Researcher: The target is a PIN domain-containing protein from Algoriphagus, possibly a single domain of it: MVKIFLDTNVVIDLLGKRQPFFEDAKKFLILAQNGLARLFIAECSLGNLFYLAFEVYKIPQLEFSMHEFISICEIASSGKKVISQSLNSEFKDKEDGLQYYTALDNKMDFLITRDKKDFKYGYGKMPVLSPVEFFA

The starting nanobody, numbered sequentially along the chain, is: QVQLVESGGGLVQPGGSLRLSCAASGFTFSDYAMNWYRQVPGQGLEWVTSIFDDILIFYADSVKGRFTVSRDNPKSTVSLQMNSLKPEDTGVYYCMAKNQYLPDDEHWGQGTQVTVSS

Modeller: Every structure and effect described here is computed rather than measured, and each outcome rests on how a structure prediction rates the interface.

Researcher: What does P103D, in the binder's CDR3, do to the starting design?

Modeller: It is expected to enhance affinity. The proline only grazes the target's K107. The aspartate rests against that lysine and forms a salt bridge with the target's K3. A negative side chain probably suits this spot because it sits between positive ones. This variant becomes the template, the best design so far, on which further swaps are made.

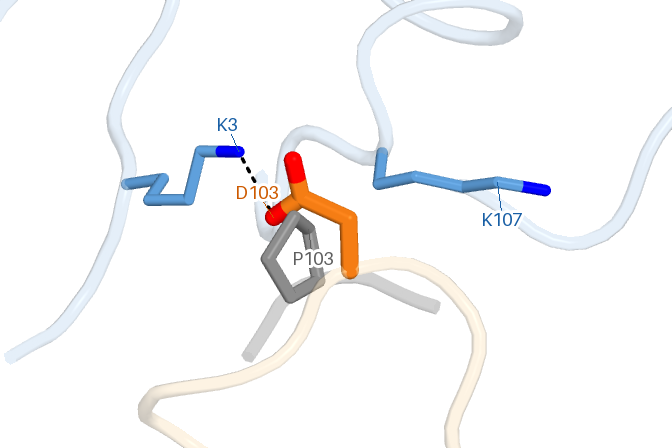
P103D beside the target's K3 and K107, with the old side chain in gray, the new one in orange and target residues in blue. Dashes in these pictures mark polar contacts in a single prediction; the text counts only contacts that most of the models share.

Researcher: How does F52T, in CDR2, compare with that template?

Modeller: It underperforms in silico by a wide margin. The binder's F52 lies against the target's V2, D109 and F110. With threonine, the model cannot place the nanobody with confidence, so there are no new contacts to read. I infer that a small, polar side chain cannot cover the mostly hydrophobic surface that the ring covers. The template keeps F52.

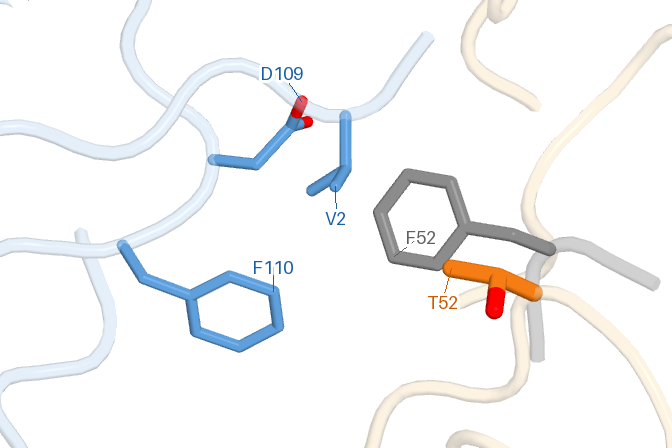
F52T, shown with the target's V2, D109 and F110.

Researcher: What about F58L, also in CDR2?

Modeller: Predicted affinity is essentially unchanged. Leucine meets the target's F110 and F134, just as phenylalanine does, and the binder's nearby L56 picks up contact with the target's V2 and F134. An aromatic ring seems dispensable here, but the extra contact brings no clear gain, so the template stays as it is.

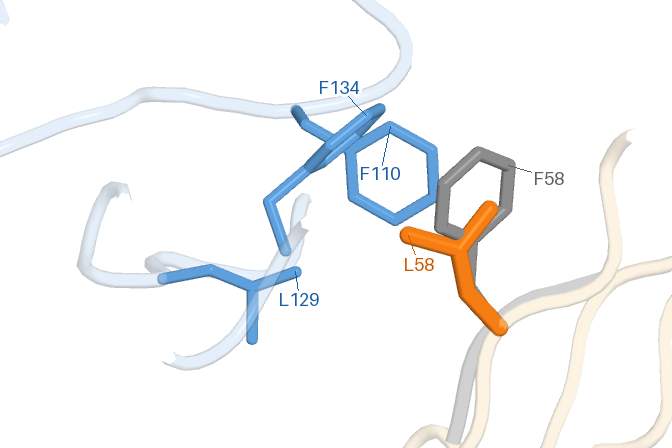
F58L, shown with the target's F110, L129 and F134.

Researcher: And K98L, in CDR3?

Modeller: That swap is expected to reduce affinity sharply. The binder's K98 forms a salt bridge with the target's D109, and it lies along the target's K107 and hydrogen bonds to its backbone. The leucine variant has no reliable predicted binding mode. Leucine offers neither a charge nor a side-chain hydrogen bond donor, which likely accounts for the loss. K98 stays.

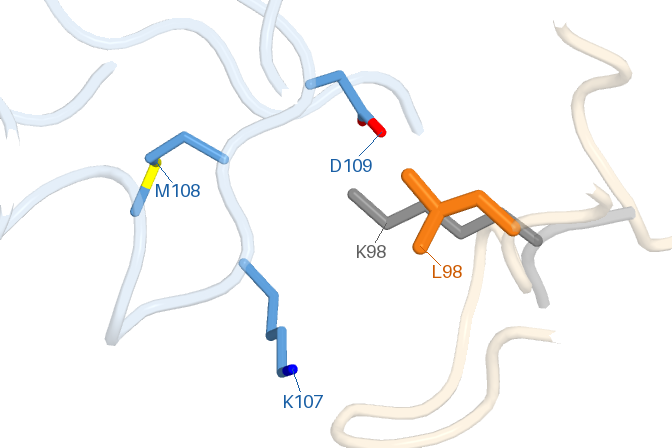
K98L, shown with the target's K107, M108 and D109.

Researcher: What happens with F52I?

Modeller: In silico, it falls far short of the template. Where phenylalanine covers the target's V2, D109 and F110, isoleucine leaves the model unsure how the proteins meet. Isoleucine is hydrophobic, so that property alone appears insufficient. The size or flat shape of the ring may be what counts, and the swap is dropped.

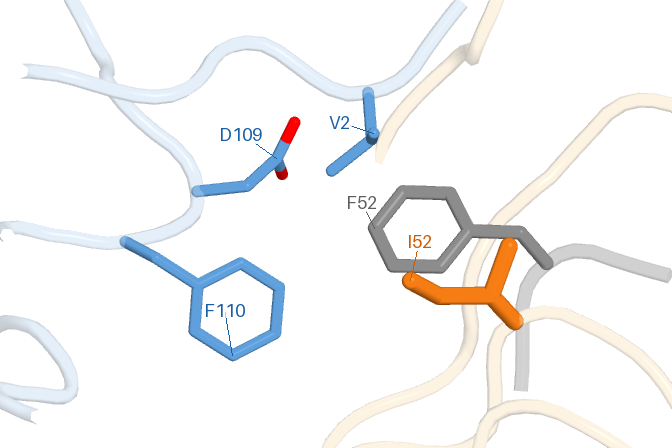
F52I, shown with the target's V2, D109 and F110.

Researcher: How does Q100S, in CDR3, fare?

Modeller: A large drop in affinity is expected. In this template the binder's Q100 only brushes the target's M1, yet the serine variant yields no trustworthy complex. So light a contact does not explain the effect. In the starting design, though, glutamine hydrogen bonds to the backbone of M1, and serine may be too short to do so. Q100 is retained.

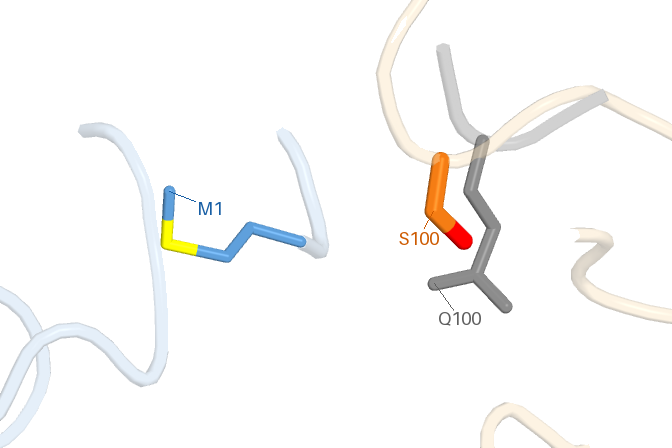
Q100S, shown with the target's M1.

Researcher: What does F58I do?

Modeller: It outperforms the template in silico. Isoleucine keeps the contacts that phenylalanine makes with the target's F110 and F134, and the binder's L56 now reaches the target's V2. The leucine variant has those contacts too, without a gain, so they do not explain the difference. Perhaps isoleucine, which branches closer to the backbone, fits this surface better. The template is now P103D+F58I.

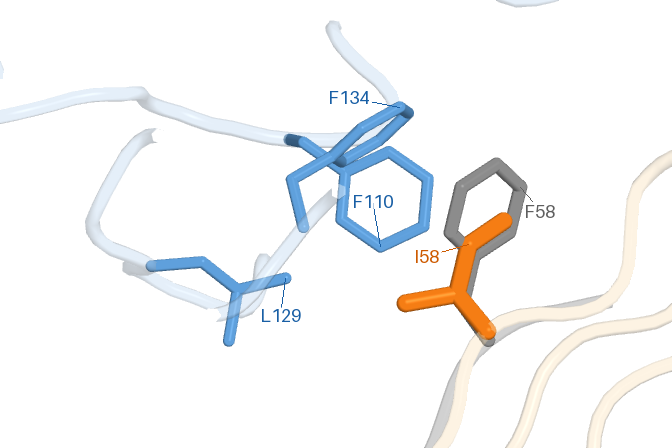
F58I, shown with the target's F110, L129 and F134.

Researcher: Back in CDR3, what is the effect of D103G?

Modeller: It is expected to reduce affinity substantially. The aspartate pairs with the target's K3 and leans on its K107, whereas glycine loses the salt bridge and keeps only a glancing contact with K107. Proline also lacks that bridge and also trails aspartate, which suggests that the charge matters. Glycine may loosen the loop as well. D103 remains.

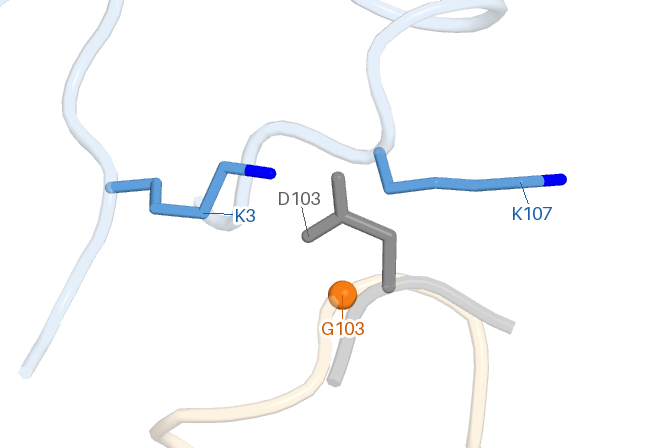
D103G, shown with the target's K3 and K107.

Researcher: How about F52K?

Modeller: This variant underperforms badly in silico. The ring it replaces touches the target's D109 as well as V2 and F110, so a lysine could in principle find a charge partner. Instead, no dependable arrangement of the complex emerges. A thin, charged chain is probably a poor substitute for a broad hydrophobic face, and the template is unchanged.

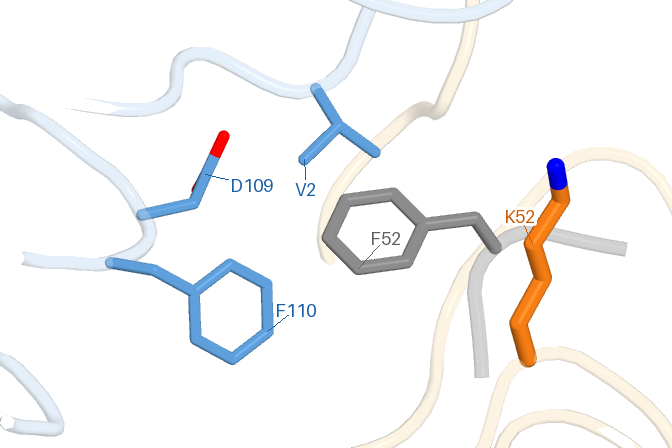
F52K, shown with the target's V2, D109 and F110.

Researcher: What comes of Q100L?

Modeller: Affinity is expected to fall steeply. In the current template, the binder's Q100 hydrogen bonds to the backbone of the target's M1 through both its own backbone and its side chain. Leucine preserves the backbone bond but has no polar group to make the other. That points to the glutamine amide as the useful feature, so Q100 stays.

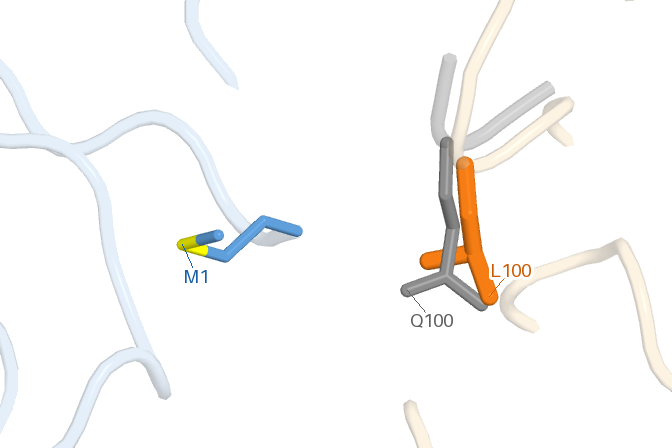
Q100L, shown with the target's M1.

Researcher: And F52R?

Modeller: It underperforms the template heavily in silico. The phenylalanine contacts with the target's V2, D109 and F110 give way to a complex too uncertain to interpret. Arginine is large and has a flat tip, but it is charged. Taken with threonine, isoleucine and lysine, this suggests that the site needs both bulk and an uncharged, ring-like surface. F52 is kept.

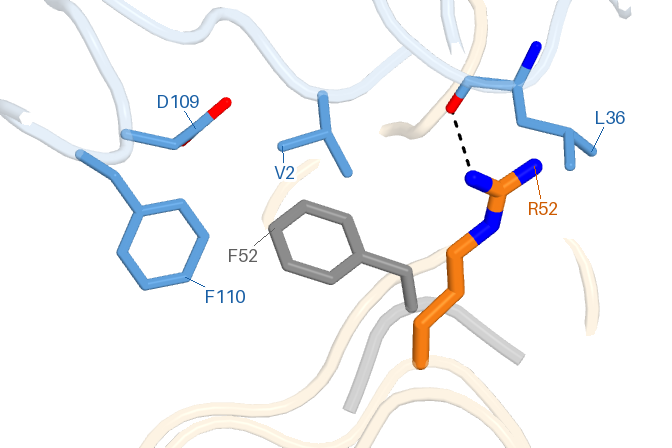
F52R, shown with the target's V2, L36, D109 and F110.

Researcher: What does Y101E, in CDR3, change?

Modeller: The swap is expected to enhance affinity. Neither the tyrosine nor the glutamate makes a consistent contact with the target, so direct contacts do not explain it. Extra negative charge might suit the target's lysines from a distance, or the loop might settle differently, but both ideas are speculation. The template becomes P103D+F58I+Y101E.

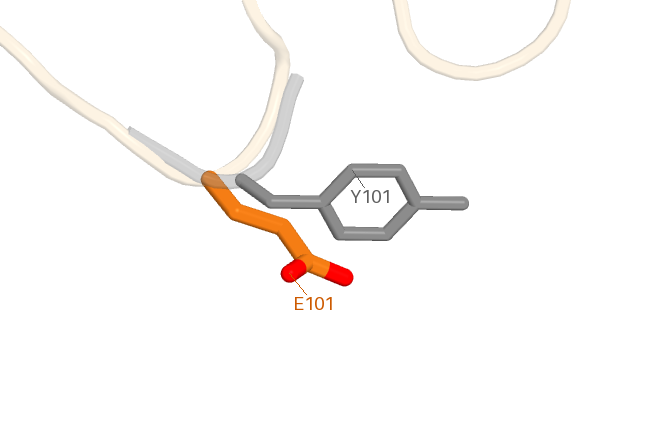
Y101E, with no target residue close enough to be drawn.

Researcher: How does Q100F compare with that template?

Modeller: It underperforms in silico. Glutamine holds the backbone of the target's M1 through main-chain and side-chain hydrogen bonds, while phenylalanine loses them and merely skims M1. Serine, leucine and phenylalanine all lack a long side chain with a polar tip, which may be why each trails glutamine. The swap is not carried forward.

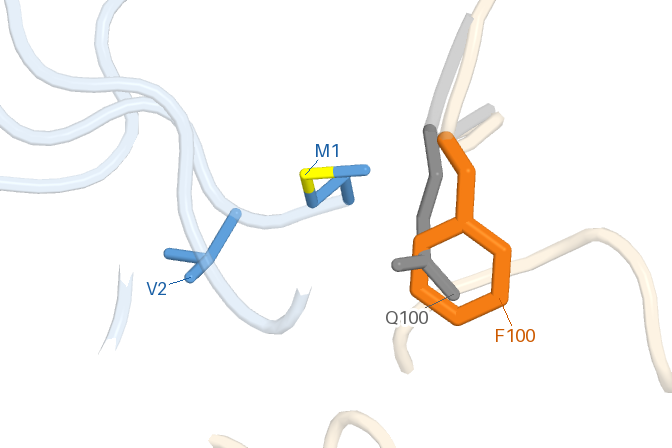
Q100F, shown with the target's M1 and V2.

Researcher: What about S50R, in CDR2?

Modeller: It is expected to reduce affinity greatly. The binder's S50 sits at the edge of contact with the target's F110, and with arginine the model finds no convincing way to dock the nanobody. A long, charged side chain plausibly crowds the hydrophobic patch that the binder's W47, F52 and I58 share. A lightly touching residue may have little room to grow, and the template keeps serine.

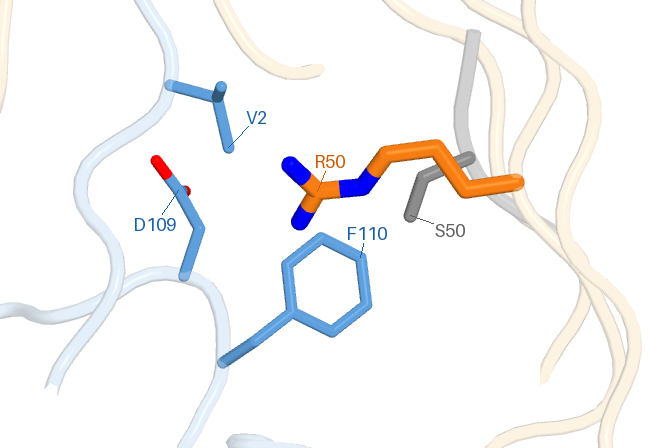
S50R, shown with the target's V2, D109 and F110.

Researcher: And what does I58R do?

Modeller: In silico, it underperforms the template. Arginine still lies against the target's F110 and F134, and adds a hydrogen bond to the backbone of F134. The binder's K98 also gains contact with the target's K107. However, the binder's L56 loses the target's F134, and the binder's D104 loses its salt bridge with the target's K107. Those losses, and the cost of placing a charge against aromatic rings, may outweigh the gains. I58 stays.

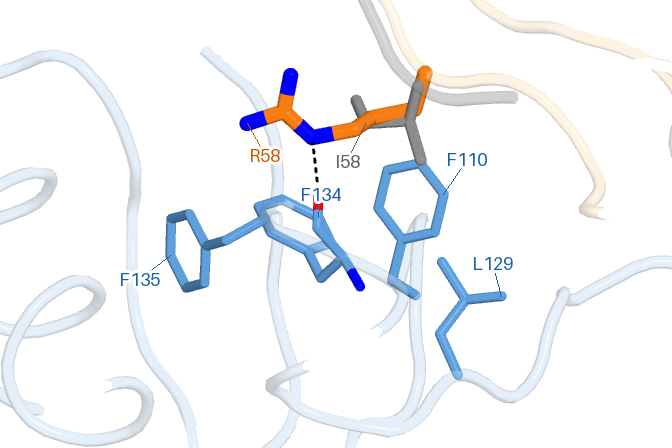
I58R, shown with the target's F110, L129, F134 and F135.

Researcher: Which design is best overall?

Modeller: P103D+F58I+Y101E, which far outperforms the starting design in silico and has a confidently predicted interface. Its sequence is: QVQLVESGGGLVQPGGSLRLSCAASGFTFSDYAMNWYRQVPGQGLEWVTSIFDDILIIYADSVKGRFTVSRDNPKSTVSLQMNSLKPEDTGVYYCMAKNQELDDDEHWGQGTQVTVSS

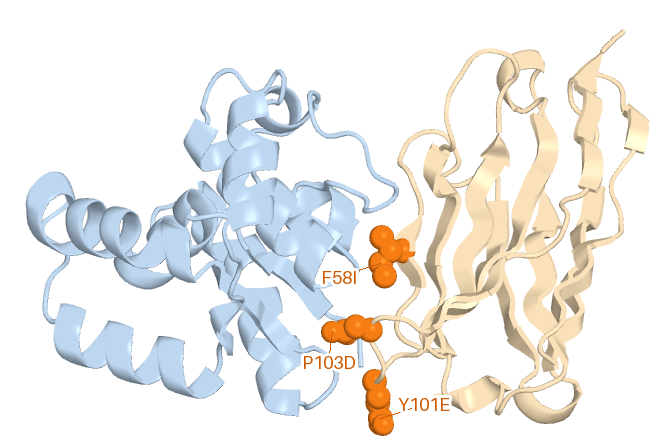
The whole final complex, with the target in pale blue, the binder in pale orange and the side chains that differ from the start as orange spheres.

Researcher: What does this target want from a binder?

Modeller: The predictions favor hydrophobic cover for the target's V2, F110, P127, L129 and F134, supplied by the binder's W47, F52, L56 and I58. Position 52 does best with its aromatic ring, position 58 prefers isoleucine among the residues tried, and position 50 probably needs to stay small.

Beside that patch, they favor matched polar partners. The binder's K98 pairs with the target's D109, and its Q100 amide reaches the backbone of the target's M1. The binder's D103, D104 and E106 meet the target's K3, K107 and K125, respectively. Glutamate is also favored at binder position 101, for unclear reasons. In the framework, Y37 and W108 flank the target's K125 and K64 bonds to the backbone of its E133, though no variant tests these residues, or W47, L56, D104 and E106.

The predictions argue against putting positive charge into the hydrophobic patch at binder positions 50, 52 or 58, shrinking the side chain at 52, or giving up the polar groups at 98, 100 and 103.